Side-chain changes in a minibinder against a Bacillota substrate-binding protein

A tyrosine on one of the target's strands lay at the heart of this site, with a largely hydrophobic helical surface to one side and a pair of phenylalanines to the other. The target was a transporter substrate-binding domain-containing protein from Bacillota, possibly a single domain of it, and the binder was a helical miniprotein of 89 residues. All structures and binding effects here were computed, not measured, and may be mistaken.

Target sequence: INGVDITKEREKKFDFSTPYAYDHTVLVVRNDNTTITSFGDLKGKTTANSIGSTYMELGEDYVATVKGVDDLTKCMDLVKSGGVDATINAATSINDYLQTTKDTTFKIVDQSKESTPYAIPMVKGDDNASLKKAVNKALKELKEDGTLSKISIKYFGEDLTKE

Starting binder: SVFAFLSEFSDDPKIVDLAREALREAKEMLKNDPEFRALREIFKGLSPGAKAMLLEILKQITRKLFKSGMSPRQITRFNAYVFDLMGEN

Computed backbone of the complex, before any changes:
């Protein structure tokens, strides 16, 4: 949850809400790319990703030639220029980049089946059970009435609130 | 800031004092608790859009918590810790 394992020590100090969002790993290419439509198409292709990231490993797992760079912006610049064929990253990072830059030269062509759930942390204190219950009830109501999805679409252009 | 955030829900001046109290607690946890520091790195590192989404969700939750009659101390502490974890205090 939230990209980390919940340890026994972490559970002693923190509660977490039910998930409010789910993040997937996505594959990004130029909008005019016609040869890459899935992660499996990366075999023999080139990718760029941040040095030391799990996304470099993922590219290697799919038998791409992986170029390490400093950050997401450099990854996107290389995809745009044709310096590499693709980049791999979190859906939230890619959608935030696209919403911020308004750059239409990219498309997401594939996503992972697995997701990382994101939940609201609560530091344990007096009467924490009543807080967790109330927060979870509020989230359930926001999910069922469509508010949570509307918020996701507002900030990311898509609904990240469903697994 | 959590102060500006909470002012949308209550004019009670005790809210400001409660928020300051909770933020002091969060600073002590940051100094003394490696699990809190790890959690802070995750939430502080959220993209601007991810932080904005979480803040709007907190706004909707907080409205419901006040409406339900939950104590201002619990509501304030809840929000203050999340704001601190995001580096938005």
């Amino acid at each position: 949850i939230n990209g980390v394992d919940i340890t026994k020590e972490r559970e002693k100090k923190f509660d977490f809400s039910t998930p409010y969002a789910y993040d997937h790993t996505v594959l990004v290419v130029r909008n005019d790319n016609t040869t890459i439509t899935s992660f499996g198409d990366l075999k023999g292709k080139t990718t760029a990703n941040s040095i030391g990231s799990t996304y470099m490993e993922l590219g290697e797992d799919y038998v791409a030639t992986v170029k390490g760079v400093d950050d997401l912006t450099k990854c996107m610049d290389l995809v745009k220029s044709g310096g590499v064929d693709a980049t791999i990253n979190a859906a939230t990072s890619i959608n935030d980049y696209l919403q911020t830059t308004k750059d239409t030269t990219f498309k997401i062509v594939d996503q992972s089946k697995e997701s990382t759930p994101y939940a609201i942390p609560m530091v344990k204190g007096d009467d924490n059970a009543s807080l967790k219950k109330a927060v979870n009830k509020a989230l359930k109501e926001l999910k069922e009435d469509g508010t949570l999805s509307k918020i996701s679409i507002k900030y990311f252009g898509e609904d990240l609130t469903k697994e | 800031s959590v102060f500006a955030f909470l002012s949308e829900f209550s004019d009670d001046p005790k809210i400001v004092d409660l928020a300051r109290e909770a933020l002091r607690e969060a600073k002590e946890m940051l100094k003394n608790d490696p699990e809190f520091r790890a959690l802070r790195e995750i939430f502080k590192g959220l993209s601007p859009g991810a932080k904005a989404m979480l803040l709007e969700i907190l706004k909707q939750i907080t409205r419901k918590l006040f409406k339900s009659g939950m104590s201002p101390r619990q509501i304030t502490r809840f929000n203050a810790y999340v704001f601190d974890l995001m580096g938005e205090n």

In the starting model, the binder's fourth helix ran past that tyrosine, Y20, and along the target helices bearing L142 and I151. Its third helix covered target F14 and F16, and its fifth lay against the strand around target P121. Each candidate was built on the baseline, the best design up to that point, and compared with it.

1. With L39I, the predicted affinity stayed where it was. In the third helix, isoleucine met the same target residues as leucine had: F14, F16 and P121. Nearby, binder E35 gave up its salt bridge to target R10 and hydrogen-bonded to the backbone of target K13. The hydrophobic patch seemed to accept either isomer, and the baseline was kept.

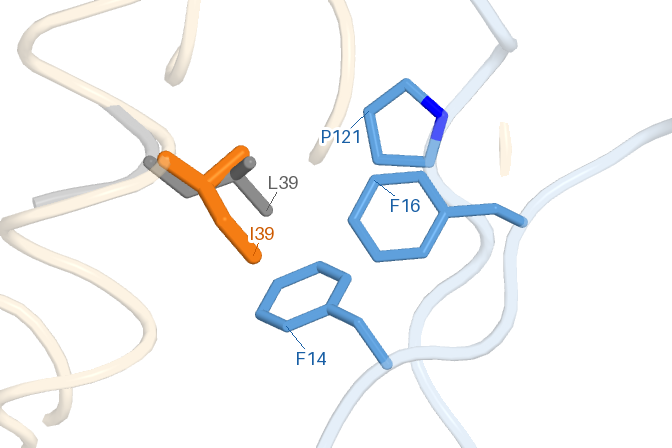
L39I beside target F14, F16 and P121, with the old side chain in gray, the new one in orange and target residues in blue. Dashes in these pictures mark polar contacts in a single prediction; a bond that most other predictions lack is treated as absent in the text.

2. The K44S variant was expected to bind as well as the baseline. Neither lysine nor serine at this third-helix position made lasting contact with the target, which probably explains why removing the charge mattered so little. Lysine stayed.

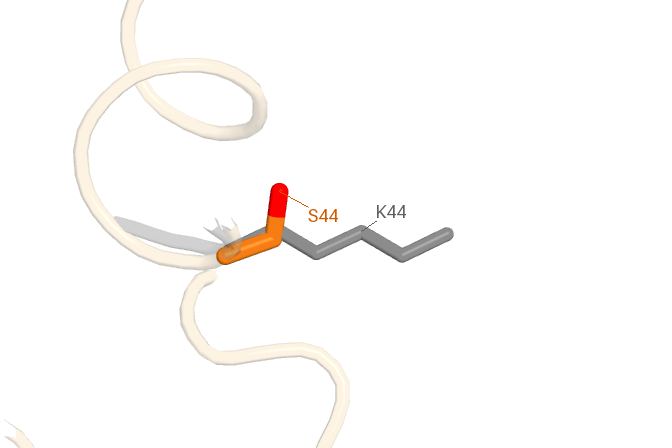
K44S, with no target residue close enough to be drawn.

3. After Q60E, the binder was predicted to bind as before. Glutamate, almost identical in shape to glutamine, rested against target L142 in the same way. One turn back along the fourth helix, binder E56 gained a salt bridge to target K154 and a hydrogen bond to target Y155, without evident benefit. The mutation was dropped.

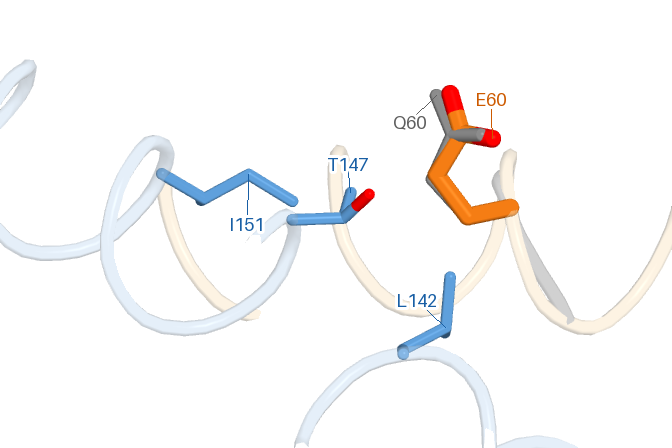
Q60E with target L142, T147 and I151.

4. With K64R, the computed affinity was about the same. Lysine, in the fourth helix, already leaned on target A138 and L142 and paired with E141. Arginine did all this and also reached target D145. Salt bridges near solvent often barely repay the cost of shedding water, which may be why the extra one brought nothing. Lysine was retained.

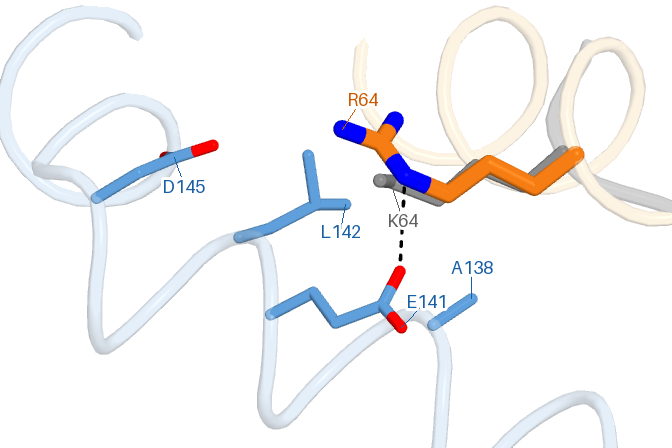
K64R with target A138, E141, L142 and D145.

5. The L39V variant was predicted to match the baseline. The shorter valine touched target F14 but no longer reached F16 or P121. Binder F43 picked up F16 and binder L85 picked up F14, so neighbors may have made up for the missing bulk. Leucine remained.

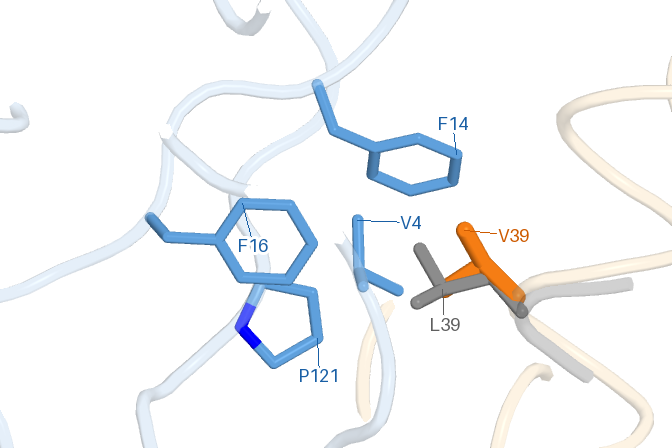
L39V with target V4, F14, F16 and P121.

6. After D33N/P48N, modelled binding was essentially unchanged. In the loop before the third helix, D33 had formed a salt bridge with target K13, which the neutral asparagine only brushed. P48, at the start of the fourth helix, had grazed target D96, and its replacement made no persistent contact. The salt bridge appeared dispensable, but neither mutation was adopted.

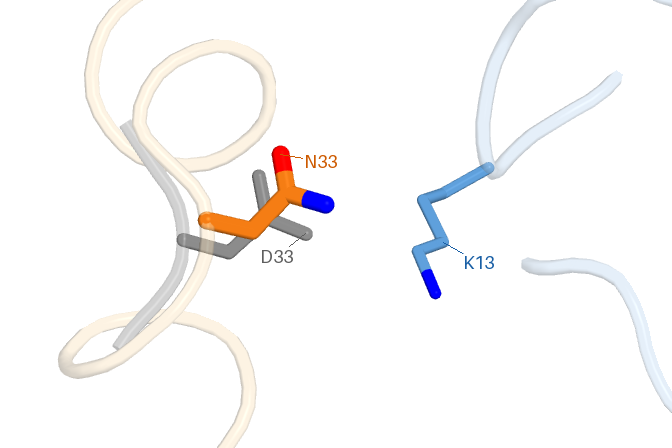
D33N beside target K13.

7. With D33L/V82P, the predicted affinity again held level. Leucine also gave up the salt bridge to target K13. In the fifth helix, proline skimmed target I120 and P121 as valine had. Proline usually strains a helix, and the contacts did not explain why it was tolerated here. The baseline stood.

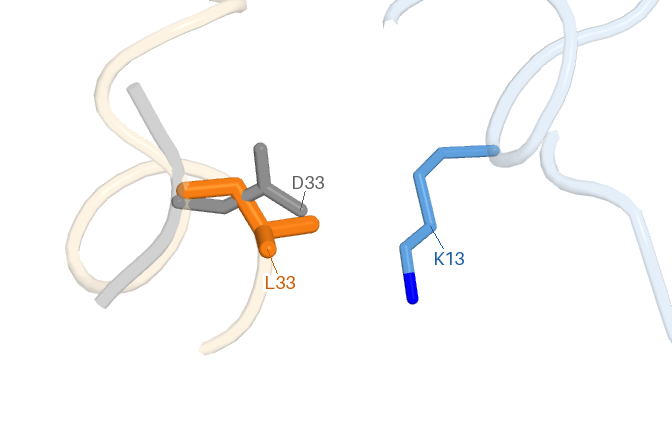
D33L beside target K13.

8. The G49M/R77Y variant was expected to bind about as tightly as the baseline. Early in the fourth helix, methionine replaced glycine's backbone hydrogen bond to target D96 with side-chain contact against D96, Y155 and F156. In the fifth helix, tyrosine lost arginine's hydrogen bond to the backbone of target V123 and found no new partner. Gain and loss may have cancelled, though neither mutation was tested alone. Both were set aside.

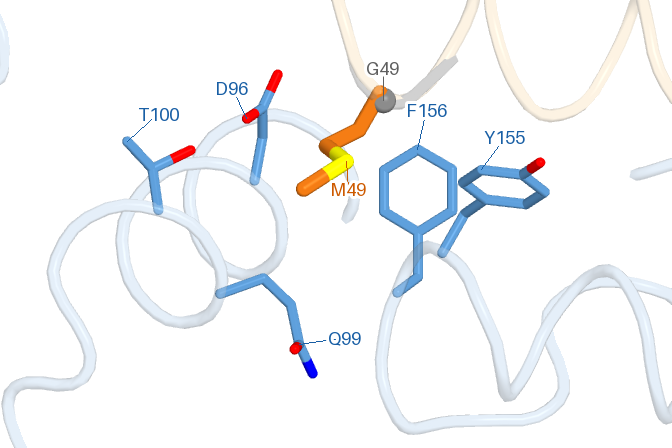
G49M with target D96, Q99, T100, Y155 and F156.

9. After F36Y/P48H, the binder was predicted to hold on much as before. Tyrosine kept the third helix's aromatic contact with target F14 and extended to V123, while binder M29 lost touch with V123. Histidine, like proline, only grazed target D96. This looked like a reshuffling of contacts, and it was not carried forward.

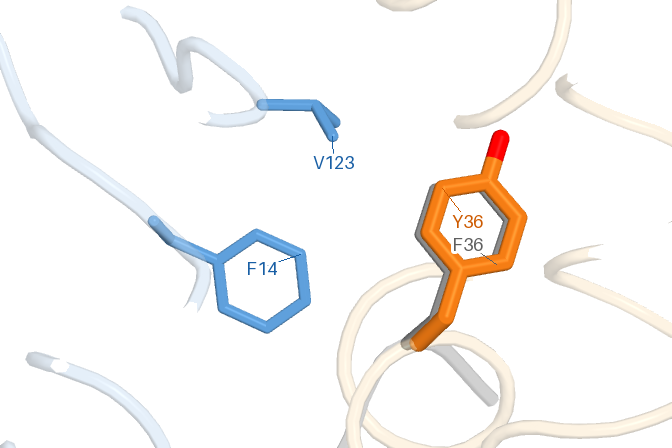
F36Y with target F14 and V123.

10. With E35N/L58A, the computed affinity did not move appreciably. In the third helix, asparagine still lay against target R10, losing the salt bridge but also removing a negative charge from beside target E9. In the fourth helix, alanine fell short of target I120, which leucine had touched. Binder L54 and F78 also covered I120, perhaps making that contact redundant. The starting design remained the baseline.

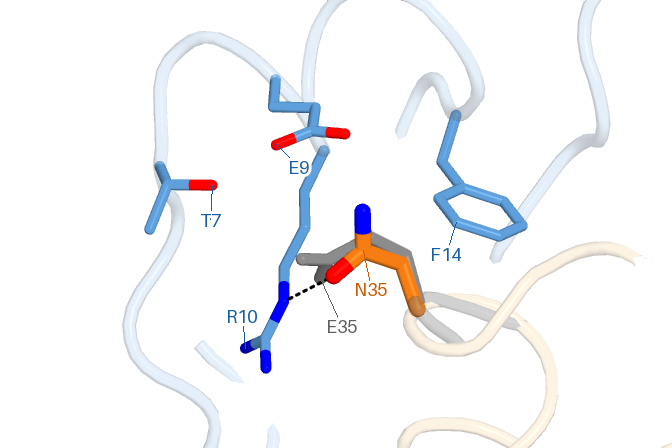
E35N with target T7, E9, R10 and F14.

11. The I57V/P72K variant was predicted to bind more tightly than the baseline. Valine occupied the same hydrophobic pocket as isoleucine, between target Y20, L148 and I151, and binder M53, a turn away, now reached target Y20 and A21. The smaller side chain may have let the fourth helix settle more snugly. Position 72 touched the target as neither proline nor lysine, but could have influenced the fifth helix, so the credit could not be assigned. Both mutations entered the new baseline.

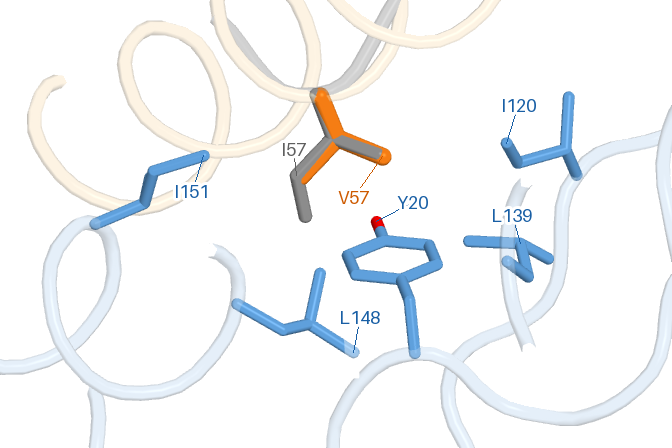
I57V with target Y20, I120, L139, L148 and I151.

12. After E56D, predicted binding was on a par with the new baseline. Aspartate kept glutamate's contacts with target I151 and Y155, adding a salt bridge to K154 and a hydrogen bond to Y155. The same polar links had appeared with Q60E, also to no effect, suggesting that they contributed little. Glutamate stayed.

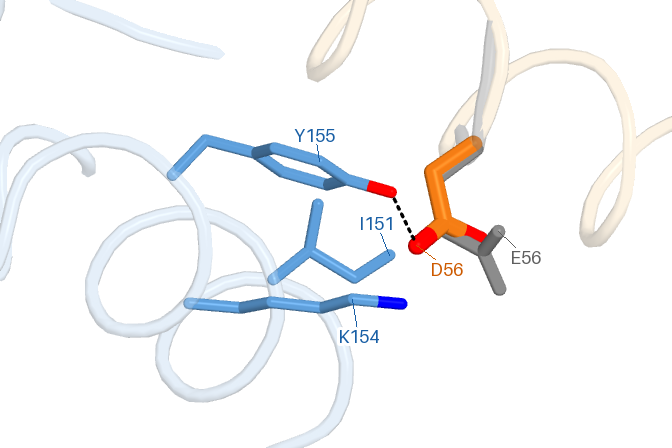
E56D with target I151, K154 and Y155.

13. With L39I, now on the I57V/P72K background, the modelled affinity was again unchanged. Leucine here touched target F14 and F16, whereas isoleucine touched F14 and R10. Every residue tried at this position was aliphatic and kept F14, which may have been enough. Leucine was kept.

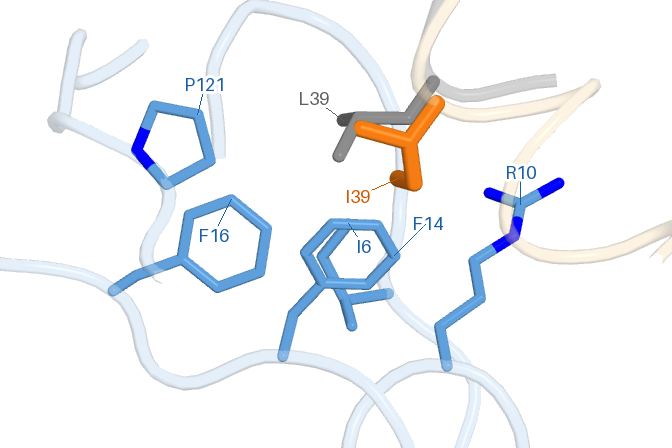
L39I with target I6, R10, F14, F16 and P121.

14. The S47V variant was expected to bind more tightly than the baseline. In the loop leading into the fourth helix, serine had hydrogen-bonded to target D96. Valine gave up that bond, stayed against D96 and added contact with target T92. Covering this part of the target helix with a branched nonpolar group was apparently worth more than a hydrogen bond that water could also supply. S47V joined the baseline.

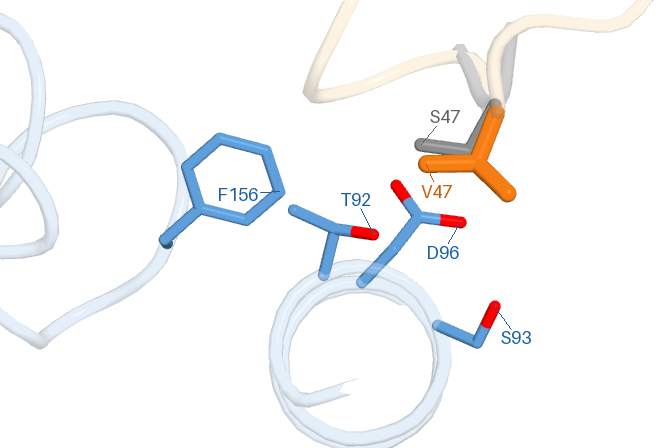
S47V with target T92, S93, D96 and F156.

15. After L54N/K64R, the binder was predicted to bind as before. In the fourth helix, leucine had spanned target Y20 and I120; asparagine lost I120 but stayed against Y20 and hydrogen-bonded to it, perhaps compensating. Arginine again added a salt bridge to target D145, which had not helped on its own. Neither mutation was kept.

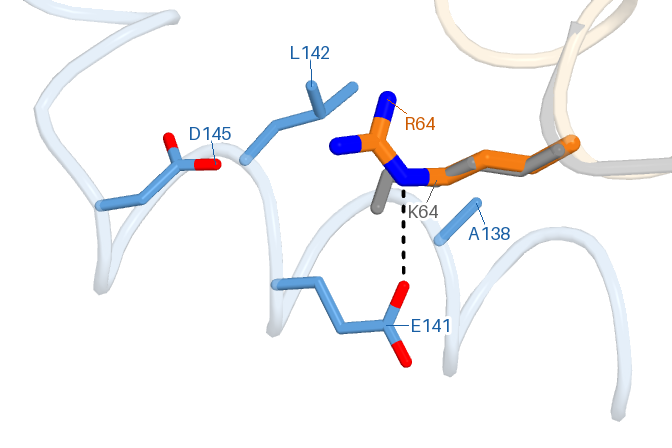
K64R with target A138, E141, L142 and D145.

16. With E35Y/V57R, the predicted affinity fell sharply. Tyrosine abandoned the salt bridge to target R10 and lay against V4, K12 and F14. Arginine took valine's place among target Y20, L148 and I151, hydrogen-bonding to the backbones of Y20 and L148, and binder M53 lost target A21. A large charged group in this hydrophobic pocket was the likelier culprit, since the R10 salt bridge had been lost before without harm, but the tyrosine could not be cleared. The baseline was retained.

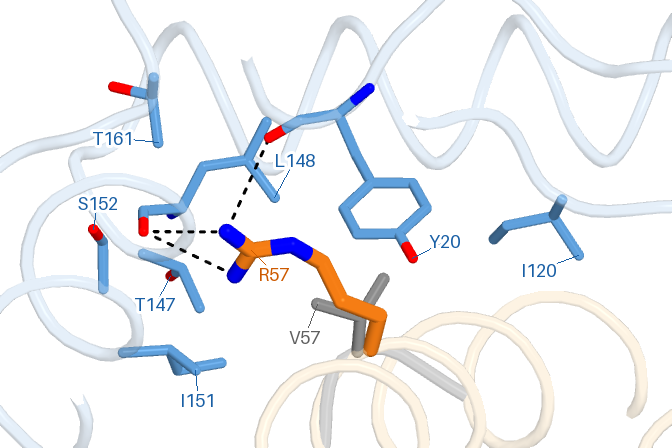
V57R with target Y20, I120, T147, L148, I151, S152 and T161.

The best design overall was candidate 14, carrying S47V/I57V/P72K. It was predicted to bind far better than the starting design, and its interface was modelled with confidence.

Final binder: SVFAFLSEFSDDPKIVDLAREALREAKEMLKNDPEFRALREIFKGLVPGAKAMLLEVLKQITRKLFKSGMSKRQITRFNAYVFDLMGEN

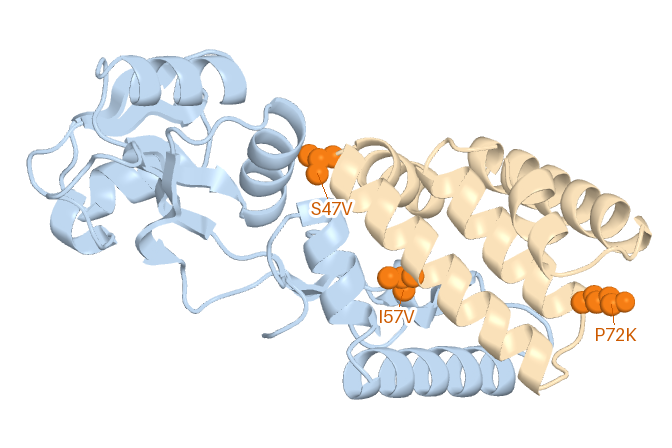
The final complex, with the target in pale blue, the binder in pale orange and side chains that differ from the start as orange spheres.

The predictions favored a mainly hydrophobic interface centered on the binder's fourth helix. Position 57 suited a compact aliphatic residue against target Y20, L148 and I151, with valine, accompanied by K72, doing best and M53 lying alongside. Position 47 favored valine over serine against target T92 and D96, the only gain traced to a single mutation. Against target F14, position 39 accepted leucine, isoleucine or valine, and position 36 either aromatic residue tried. Binder I61 and F78 covered the hydrophobic surface around target V135, and F43 and L85 covered P121, though these were never varied.

The predictions gave no reward for extra salt bridges to target D145 or K154, and little penalty for losing those to K13 or R10. What they argued against was the E35Y/V57R pair, most plausibly because it forced a bulky, charged side chain into the pocket beside target Y20.